Client: A phenylalanine on a target loop lies against several side chains of my 64-residue minibinder. The target is a DUF3788 family protein from a Saprospiraceae bacterium.

Target sequence: MSEEPVISVFQDKDQMPDAQGLKIQLEDTYAYWNNIHDFVLDHYPKAVELWSFFSKKYGWGYRLKDKRRAIIYLTPYSGYFVVTMLFGPRALASVYASDIDPWIKKTLEEGKQYPEGKVLRIPVKDATWLDSIKKLIAIKLAF

Starting binder: SESFYSEEGFGPMLEAFFEAIFEEFKRTGDKAKAREDYKDLLEDNPTPYVKYLYEKYLAELEAN

Folding the sequences together gives this model.
């Protein structure tokens, strides 16, 4: 089920991830993580970066946020990471009206409806979804 | 109800963790593990919203 949360490769509460550890674990995909990170900050410079330890079961997650909401979550795994985004009703309508890849629209349509909206998870193992993720970020920033 | 769902946009992310733990319990029957996992989430994220999720999901767990 595409809606289950990803368990972070960083599982030690006493060891908040740093750039060196992240680069080691993500390997070649570290460049994609930085590309997404830089895109958010270029388009929303007041975003706040935060590592959070969710529990010993789920480990450390990373997010870029403002006072109101998270823009994007990144969960590191060995050799790749997963982007998680929440879309409220207005942002969802904009996604459906856009020219984004049909797989994204179908995934959102079939996803679980939470009170605040729908959650989308995209594994980033190569460059396949980078442009789609950037379009989704731009859409989310408009709301 | 933004005060109910965390001001940082954590709400659905945290609720997804609680839901995943309950689904694992349904597959394994291991209630004690689920109870421990819920407790860990609250201990590491001691906010009013996570306390609400903890109480809600713990009650659901104990009813099954």
């Amino acid at each position: 089920m595409s809606e289950e949360p990803v368990i972070s490769v960083f599982q030690d509460k006493d060891q908040m991830p740093d750039a060196q550890g992240l680069k080691i674990q993500l390997e070649d995909t570290y460049a994609y993580w930085n590309n997404i990170h830089d895109f958010v900050l270029d388009h929303y410079p007041k975003a706040v970066e935060l590592w959070s330890f969710f529990s010993k079961k789920y480990g450390w997650g990373y997010r870029l946020k403002d006072k109101r909401r998270a823009i994007i979550y990144l969960t590191p795994y060995s050799g790749y990471f997963v982007v998680t985004m929440l879309f409220g009703p207005r942002a969802l309508a904009s996604v459906y009206a856009s020219d984004i890849d049909p797989w994204i629209k179908k995934t959102l349509e079939e996803g679980k409806q939470y009170p605040e909206g729908k959650v989308l998870r995209i594994p980033v193992k190569d460059a396949t979804w980078l442009d789609s993720i950037k379009k989704l970020i731009a859409i989310k920033l408009a709301f | 109800s933004e005060s109910f769902y965390s001001e940082e946009g954590f709400g659905p992310m945290l609720e997804a963790f609680f839901e995943a733990i309950f689904e694992e319990f349904k597959r394994t029957g291991d209630k004690a593990k689920a109870r421990e996992d819920y407790k860990d989430l609250l201990e590491d994220n001691p906010t009013p919203y996570v306390k609400y999720l903890y109480e809600k999901y713990l009650a659901e767990l104990e009813a099954n």

Consultant: That is target F54, in a loop that continues through S55, K56, K57 and Y58. The binder meets this lysine-rich site with two helices and neighboring loops. All structures and binding effects here are computed, not measured, and may be mistaken.

Client: My first baseline is the starting binder. Its G11 grazes target E116, while F17 rests against target P5, F54 and Y58. Does G11E/F17Y weaken binding?

Consultant: Yes, predicted binding is weaker. Y17 keeps the same partners and E11 only grazes E116, while binder Y5 loses target P115. Putting an acid near E116 may be unfavorable, but neither substitution can be blamed alone.

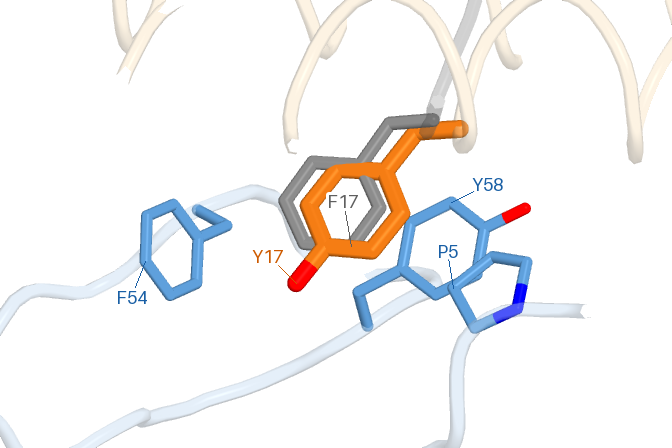
F17Y beside target P5, F54 and Y58, with the old side chain gray, the new one orange and target residues blue. The close-ups each come from a single predicted structure, whose polar contacts are dashed; the text goes by what most predictions agree on, which may be fewer bonds.

Client: F10 lies against target F54 and R63; D44 touches target F53 and forms a salt bridge with K13. Does F10N/D44N make the binder stick better?

Consultant: Yes, it improves predicted binding and becomes the baseline. N10 keeps both partners and adds hydrogen bonds to target S52 and R63. N44 stays against F53 and hydrogen-bonds to K13. A small amide plausibly suits the polar groups around position 10 better than a ring, though the two substitutions share the credit.

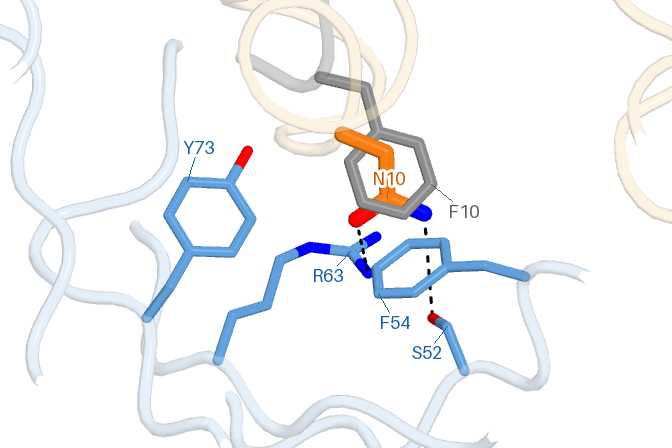
F10N among target S52, F54, R63 and Y73.

Client: Following N44V, which replaces that amide beside target K13 and F53, how does the binder compare?

Consultant: It is predicted to bind worse than the baseline. Valine touches F53 and F54 but cannot hydrogen-bond to K13, and binder M13 and L14 lose contact with F54. I infer that position 44 suits a polar side chain.

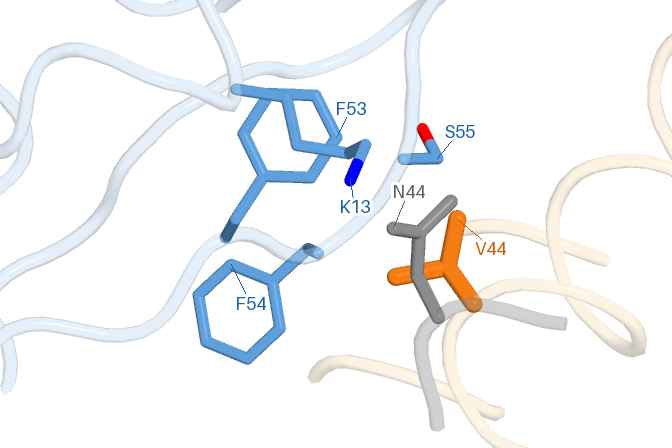
N44V near target K13, F53, F54 and S55.

Client: E8 makes a backbone hydrogen bond to target R63. Rank E8D against the baseline: which binds more strongly?

Consultant: Neither; they look equivalent in the predictions, so the baseline stays. D8 keeps the bond and adds a salt bridge to R63, without evident benefit. Either acid seems acceptable here.

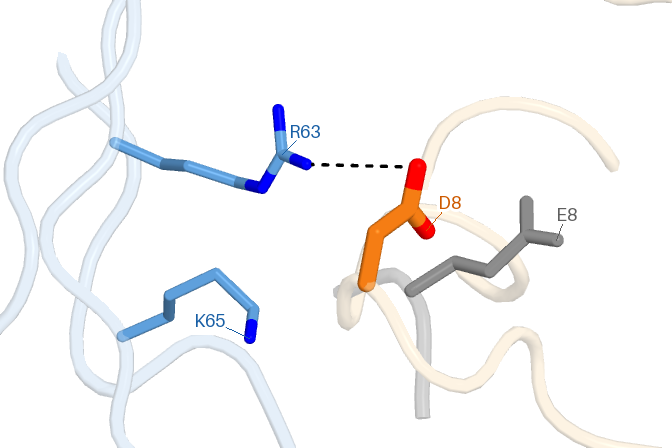
E8D beside target R63 and K65.

Client: N45, just past the second helix, hydrogen-bonds to the backbone of target F54. Would N45F be worth keeping?

Consultant: No, predicted binding declines sharply. The new ring touches F54 but cannot supply the hydrogen bond, and binder M13 loses its F54 contact. Added contacts elsewhere do not compensate, suggesting that the amide helps anchor this target loop.

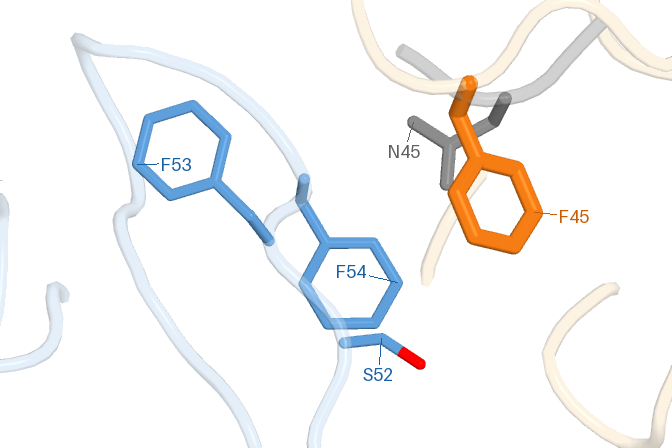
N45F near target S52, F53 and F54.

Client: G9 makes a backbone hydrogen bond to target Y73. D40 touches target S55 and K56 and hydrogen-bonds to the K56 backbone. Does G9F/D40W weaken binding?

Consultant: Yes, it is predicted to be far weaker. The variant cannot be placed reliably on the target, so its contacts are unknown. A ring may crowd the space glycine occupies, or tryptophan may disrupt the polar fit at K56.

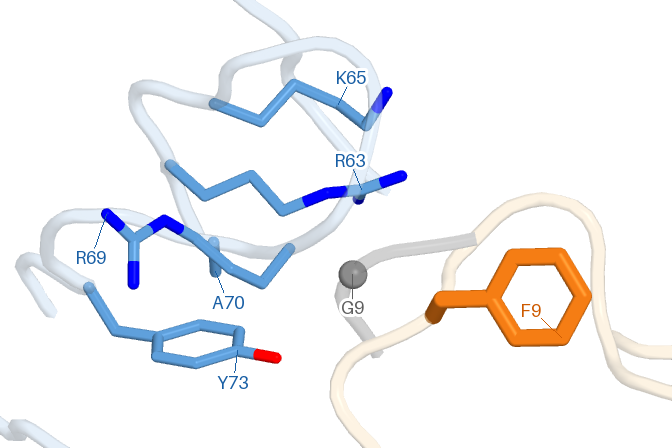
G9F, with the variant laid onto the earlier design's pose, near target R63, K65, R69, A70 and Y73.

Client: M13 nestles against target F54, Y73 and T84, and D37 forms a salt bridge with target K57. Does M13W/D37A help the binder stick?

Consultant: No, it makes predicted binding much worse. W13 keeps Y73 and T84 but loses F54, and A37 has no lasting partner. The binder shifts, losing its backbone bonds to target R63 and Y73. A rigid indole may fit poorly where flexible methionine sits, but the missing salt bridge could matter too.

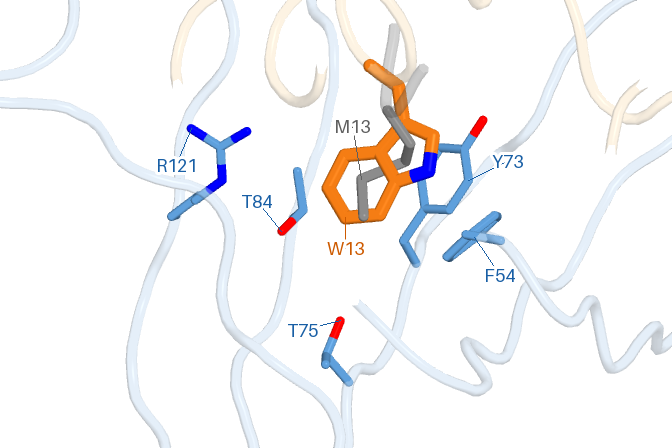
M13W among target F54, Y73, T75, T84 and R121.

Client: E19 pairs with target K112 and hydrogen-bonds to Y114, E24 pairs with target K57, and L41 touches target S55. Following E19K/E24I/L41F, how does the binder compare?

Consultant: It is predicted to bind far worse, with no dependable placement on the target. Removing both acids, and putting a positive charge near K112, probably spoils the charge match. The larger ring at 41 may also contribute.

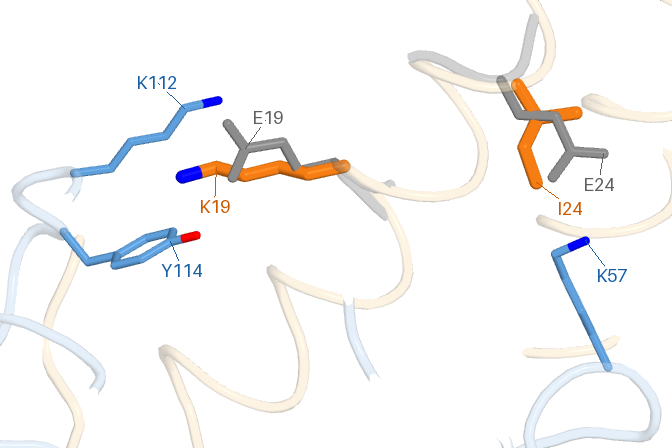
E19K and E24I, with the variant laid onto the earlier design's pose, near target K57, K112 and Y114.

Client: N10 hydrogen-bonds to target S52 and R63, and F17 still rests against target P5, F54 and Y58. Which binds more strongly, N10E/F17L or the baseline?

Consultant: The baseline, in the predictions. L17 keeps those partners and adds a backbone hydrogen bond with Y58. E10 forms a salt bridge with R63 but gives up S52 and F54, while binder E8 and G9 lose their backbone bonds. The charge pair may come at the expense of a closer fit, though leucine's share is unknown.

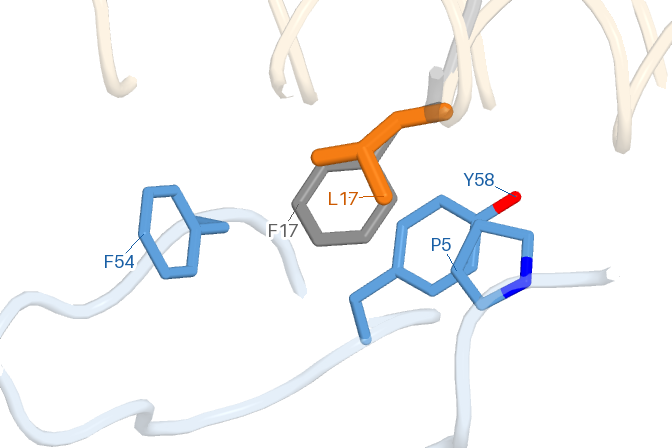
F17L beside target P5, F54 and Y58.

Client: A16 only brushes target P5, Y114 and R121. Would A16I be worth keeping?

Consultant: Not especially; predicted binding barely changes, so alanine stays. Isoleucine reaches target P5, Y114 and V119, while binder E19 loses its hydrogen bond to Y114. The gain and loss may cancel.

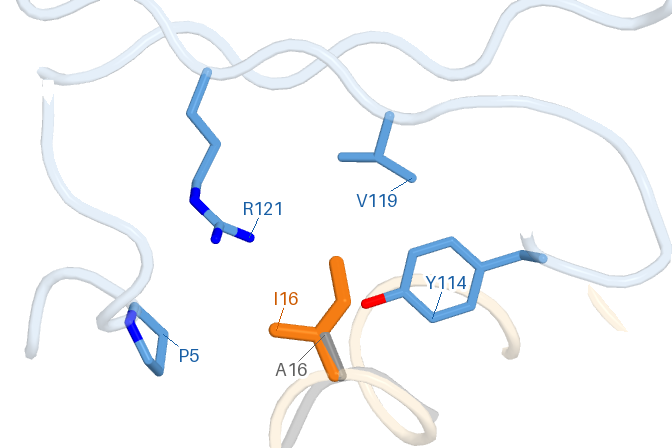
A16I among target P5, Y114, V119 and R121.

Client: Does F17Q, replacing the ring against target P5, F54 and Y58, weaken binding?

Consultant: No, predicted binding is stronger, and this is the new baseline. Q17 stays against F54 and Y58, with a backbone hydrogen bond to Y58, and binder L41 now reaches F54. That bond also appears in the weaker variants with tyrosine or leucine here, so it cannot explain the gain alone. A flexible, polar side chain may simply sit more comfortably against this loop.

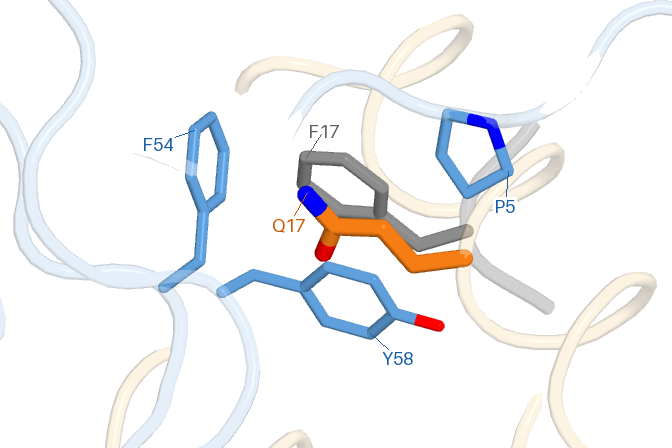
F17Q beside target P5, F54 and Y58.

Client: E8 contacts target R63 and K65, E15 touches target Y114, and D37 pairs with target K57. Does E8D/E15L/D37E make the binder stick better?

Consultant: Yes, it improves predicted binding, and all three carry forward into the baseline. D8 keeps the backbone bond to R63, E37 keeps the salt bridge, and L15 touches both Y114 and P115. Leucine plausibly suits those rings better than an acid. E8D alone is neutral on an earlier baseline, which points toward the other two without separating them.

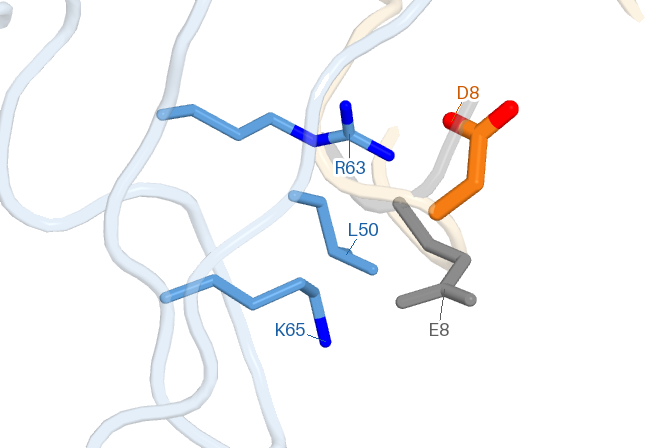
E8D near target L50, R63 and K65.

Client: E7 skims target K65, Q17 now touches target P5, F54 and Y58, and E37 pairs with K57. Following E7G/Q17L/E37D, how does the binder compare?

Consultant: It is predicted to bind far worse than the baseline. G7 has no steady partner, while L17 and D37 keep their predecessors' contacts. Binder Y5 loses target P115, and binder P12 loses target E116. Glycine might loosen the loop, or leucine might undo the glutamine's benefit, but the contacts do not explain so large a drop.

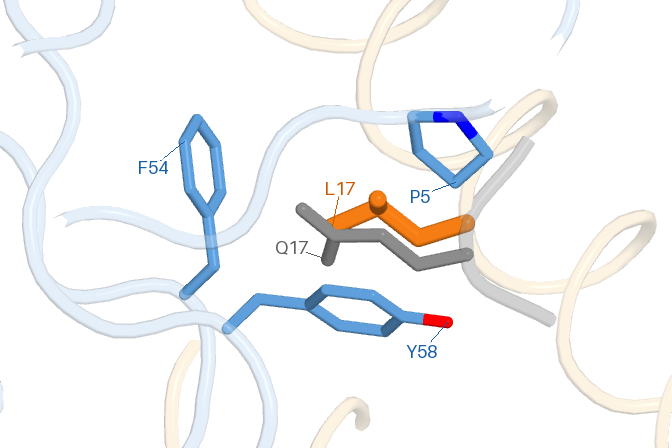
Q17L beside target P5, F54 and Y58.

Client: Y5 leans on target P115 and E116. Rank Y5L against the baseline.

Consultant: Their predicted binding is equivalent, and tyrosine stays. Leucine merely brushes E116, so the ring's contacts here seem to contribute little.

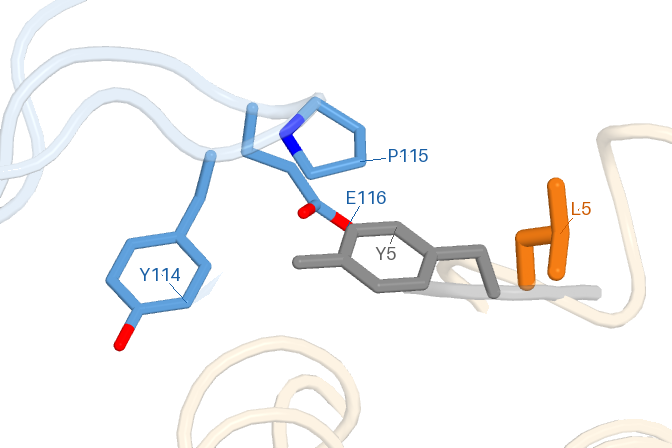
Y5L near target Y114, P115 and E116.

Client: M13 sits against target F54, Y73 and T84, and E19 pairs with target K112. Would M13N/E19Q be worth keeping?

Consultant: No, predicted binding declines steeply. N13 has no stable contact, and Q19 hardly reaches K112. The binder shifts, bringing its S3 and F4 onto the target but losing the backbone bonds to R63 and Y73. Asparagine is probably too short and polar to replace methionine, although the lost charge pair confounds that reading.

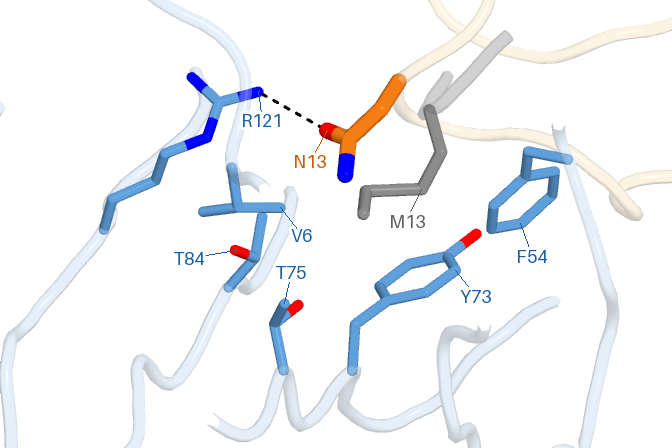
M13N among target V6, F54, Y73, T75, T84 and R121.

Client: E7 has only that glancing contact with target K65. Does E7Q weaken binding?

Consultant: No, predicted binding is essentially unchanged, and the baseline stands. Q7 has no regular partner, while binder D8 gains salt bridges to target R63 and K65. The charge at 7 appears dispensable, perhaps because its neighbor covers for it.

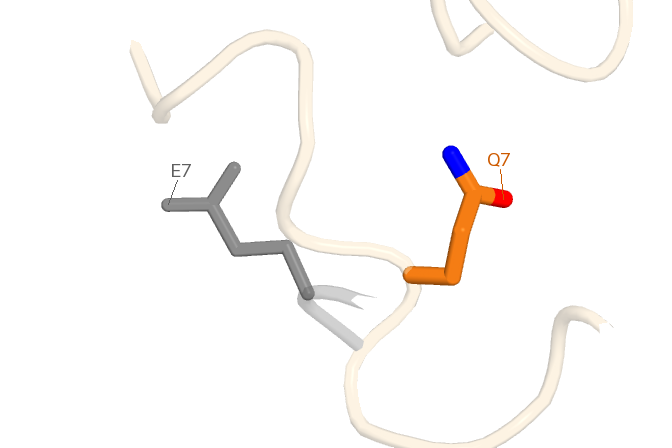
E7Q, with the old binder laid onto the new pose and no target residue close enough to draw.

Client: L14 rests against target F54. Does L14D make the binder stick better?

Consultant: No, predicted binding stays roughly where it is, so leucine remains. Aspartate scarcely touches F54, and some binder contacts with target P115 and E116 disappear. Evidently not every contact with F54 matters equally.

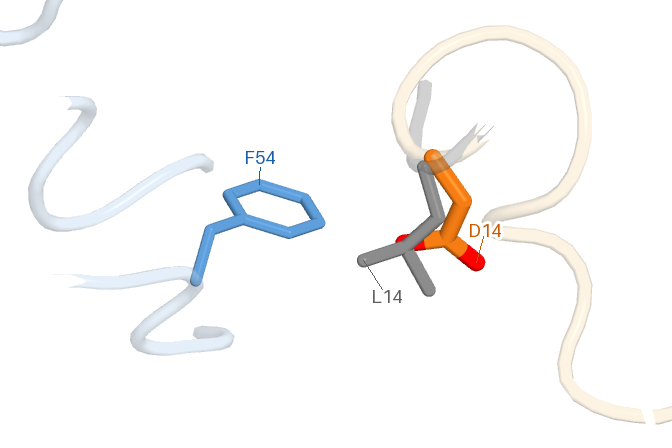
L14D beside target F54.

Client: Which design is best overall?

Consultant: The one carrying E8D/F10N/E15L/F17Q/D37E/D44N. It is predicted to bind far better than the start, with a confidently modelled interface.

Final binder: SESFYSEDGNGPMLLAQFEAIFEEFKRTGDKAKAREEYKDLLENNPTPYVKYLYEKYLAELEAN

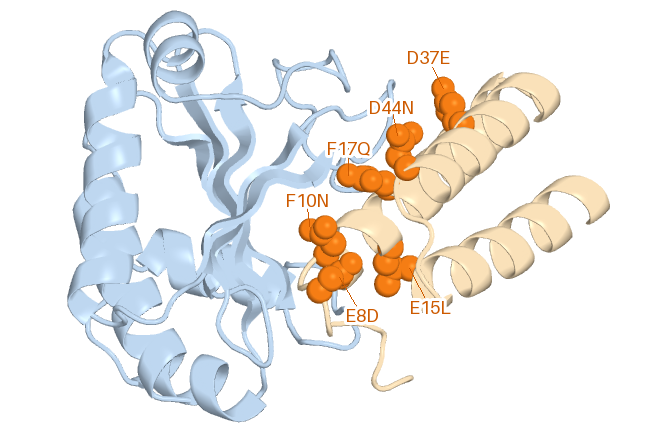
The final complex, with the target pale blue, the binder pale orange and side chains that differ from the start as orange spheres.

Client: What does this target want from a binder?

Consultant: The predictions favor well-placed amides around target F54 and its loop. The clearest cases, each isolated by a single substitution, are binder N45 bonding to the F54 backbone, Q17 against F54 and Y58, and N44 beside F53. N10, bridging target S52 and R63, fits the pattern, though it changes only alongside other substitutions.

Combined variants also favor a small G9 at target Y73, a flexible hydrophobic M13 against F54, Y73 and T84, and L15 on Y114 and P115. They support keeping acids facing the target's lysines: binder E19 at K112, E24 and E37 at K57, and D40 at K56. Binder positions 5, 7, 8, 14 and 16 tolerate the single substitutions tried.

The predictions argue against hydrophobic replacements at 44 and 45 and, less certainly, against bulky rings at 9, 13 and 40 or removal of those lysine-facing acids. They also give no reason to add a salt bridge or hydrophobic contact for its own sake, especially if an existing hydrogen bond is the price.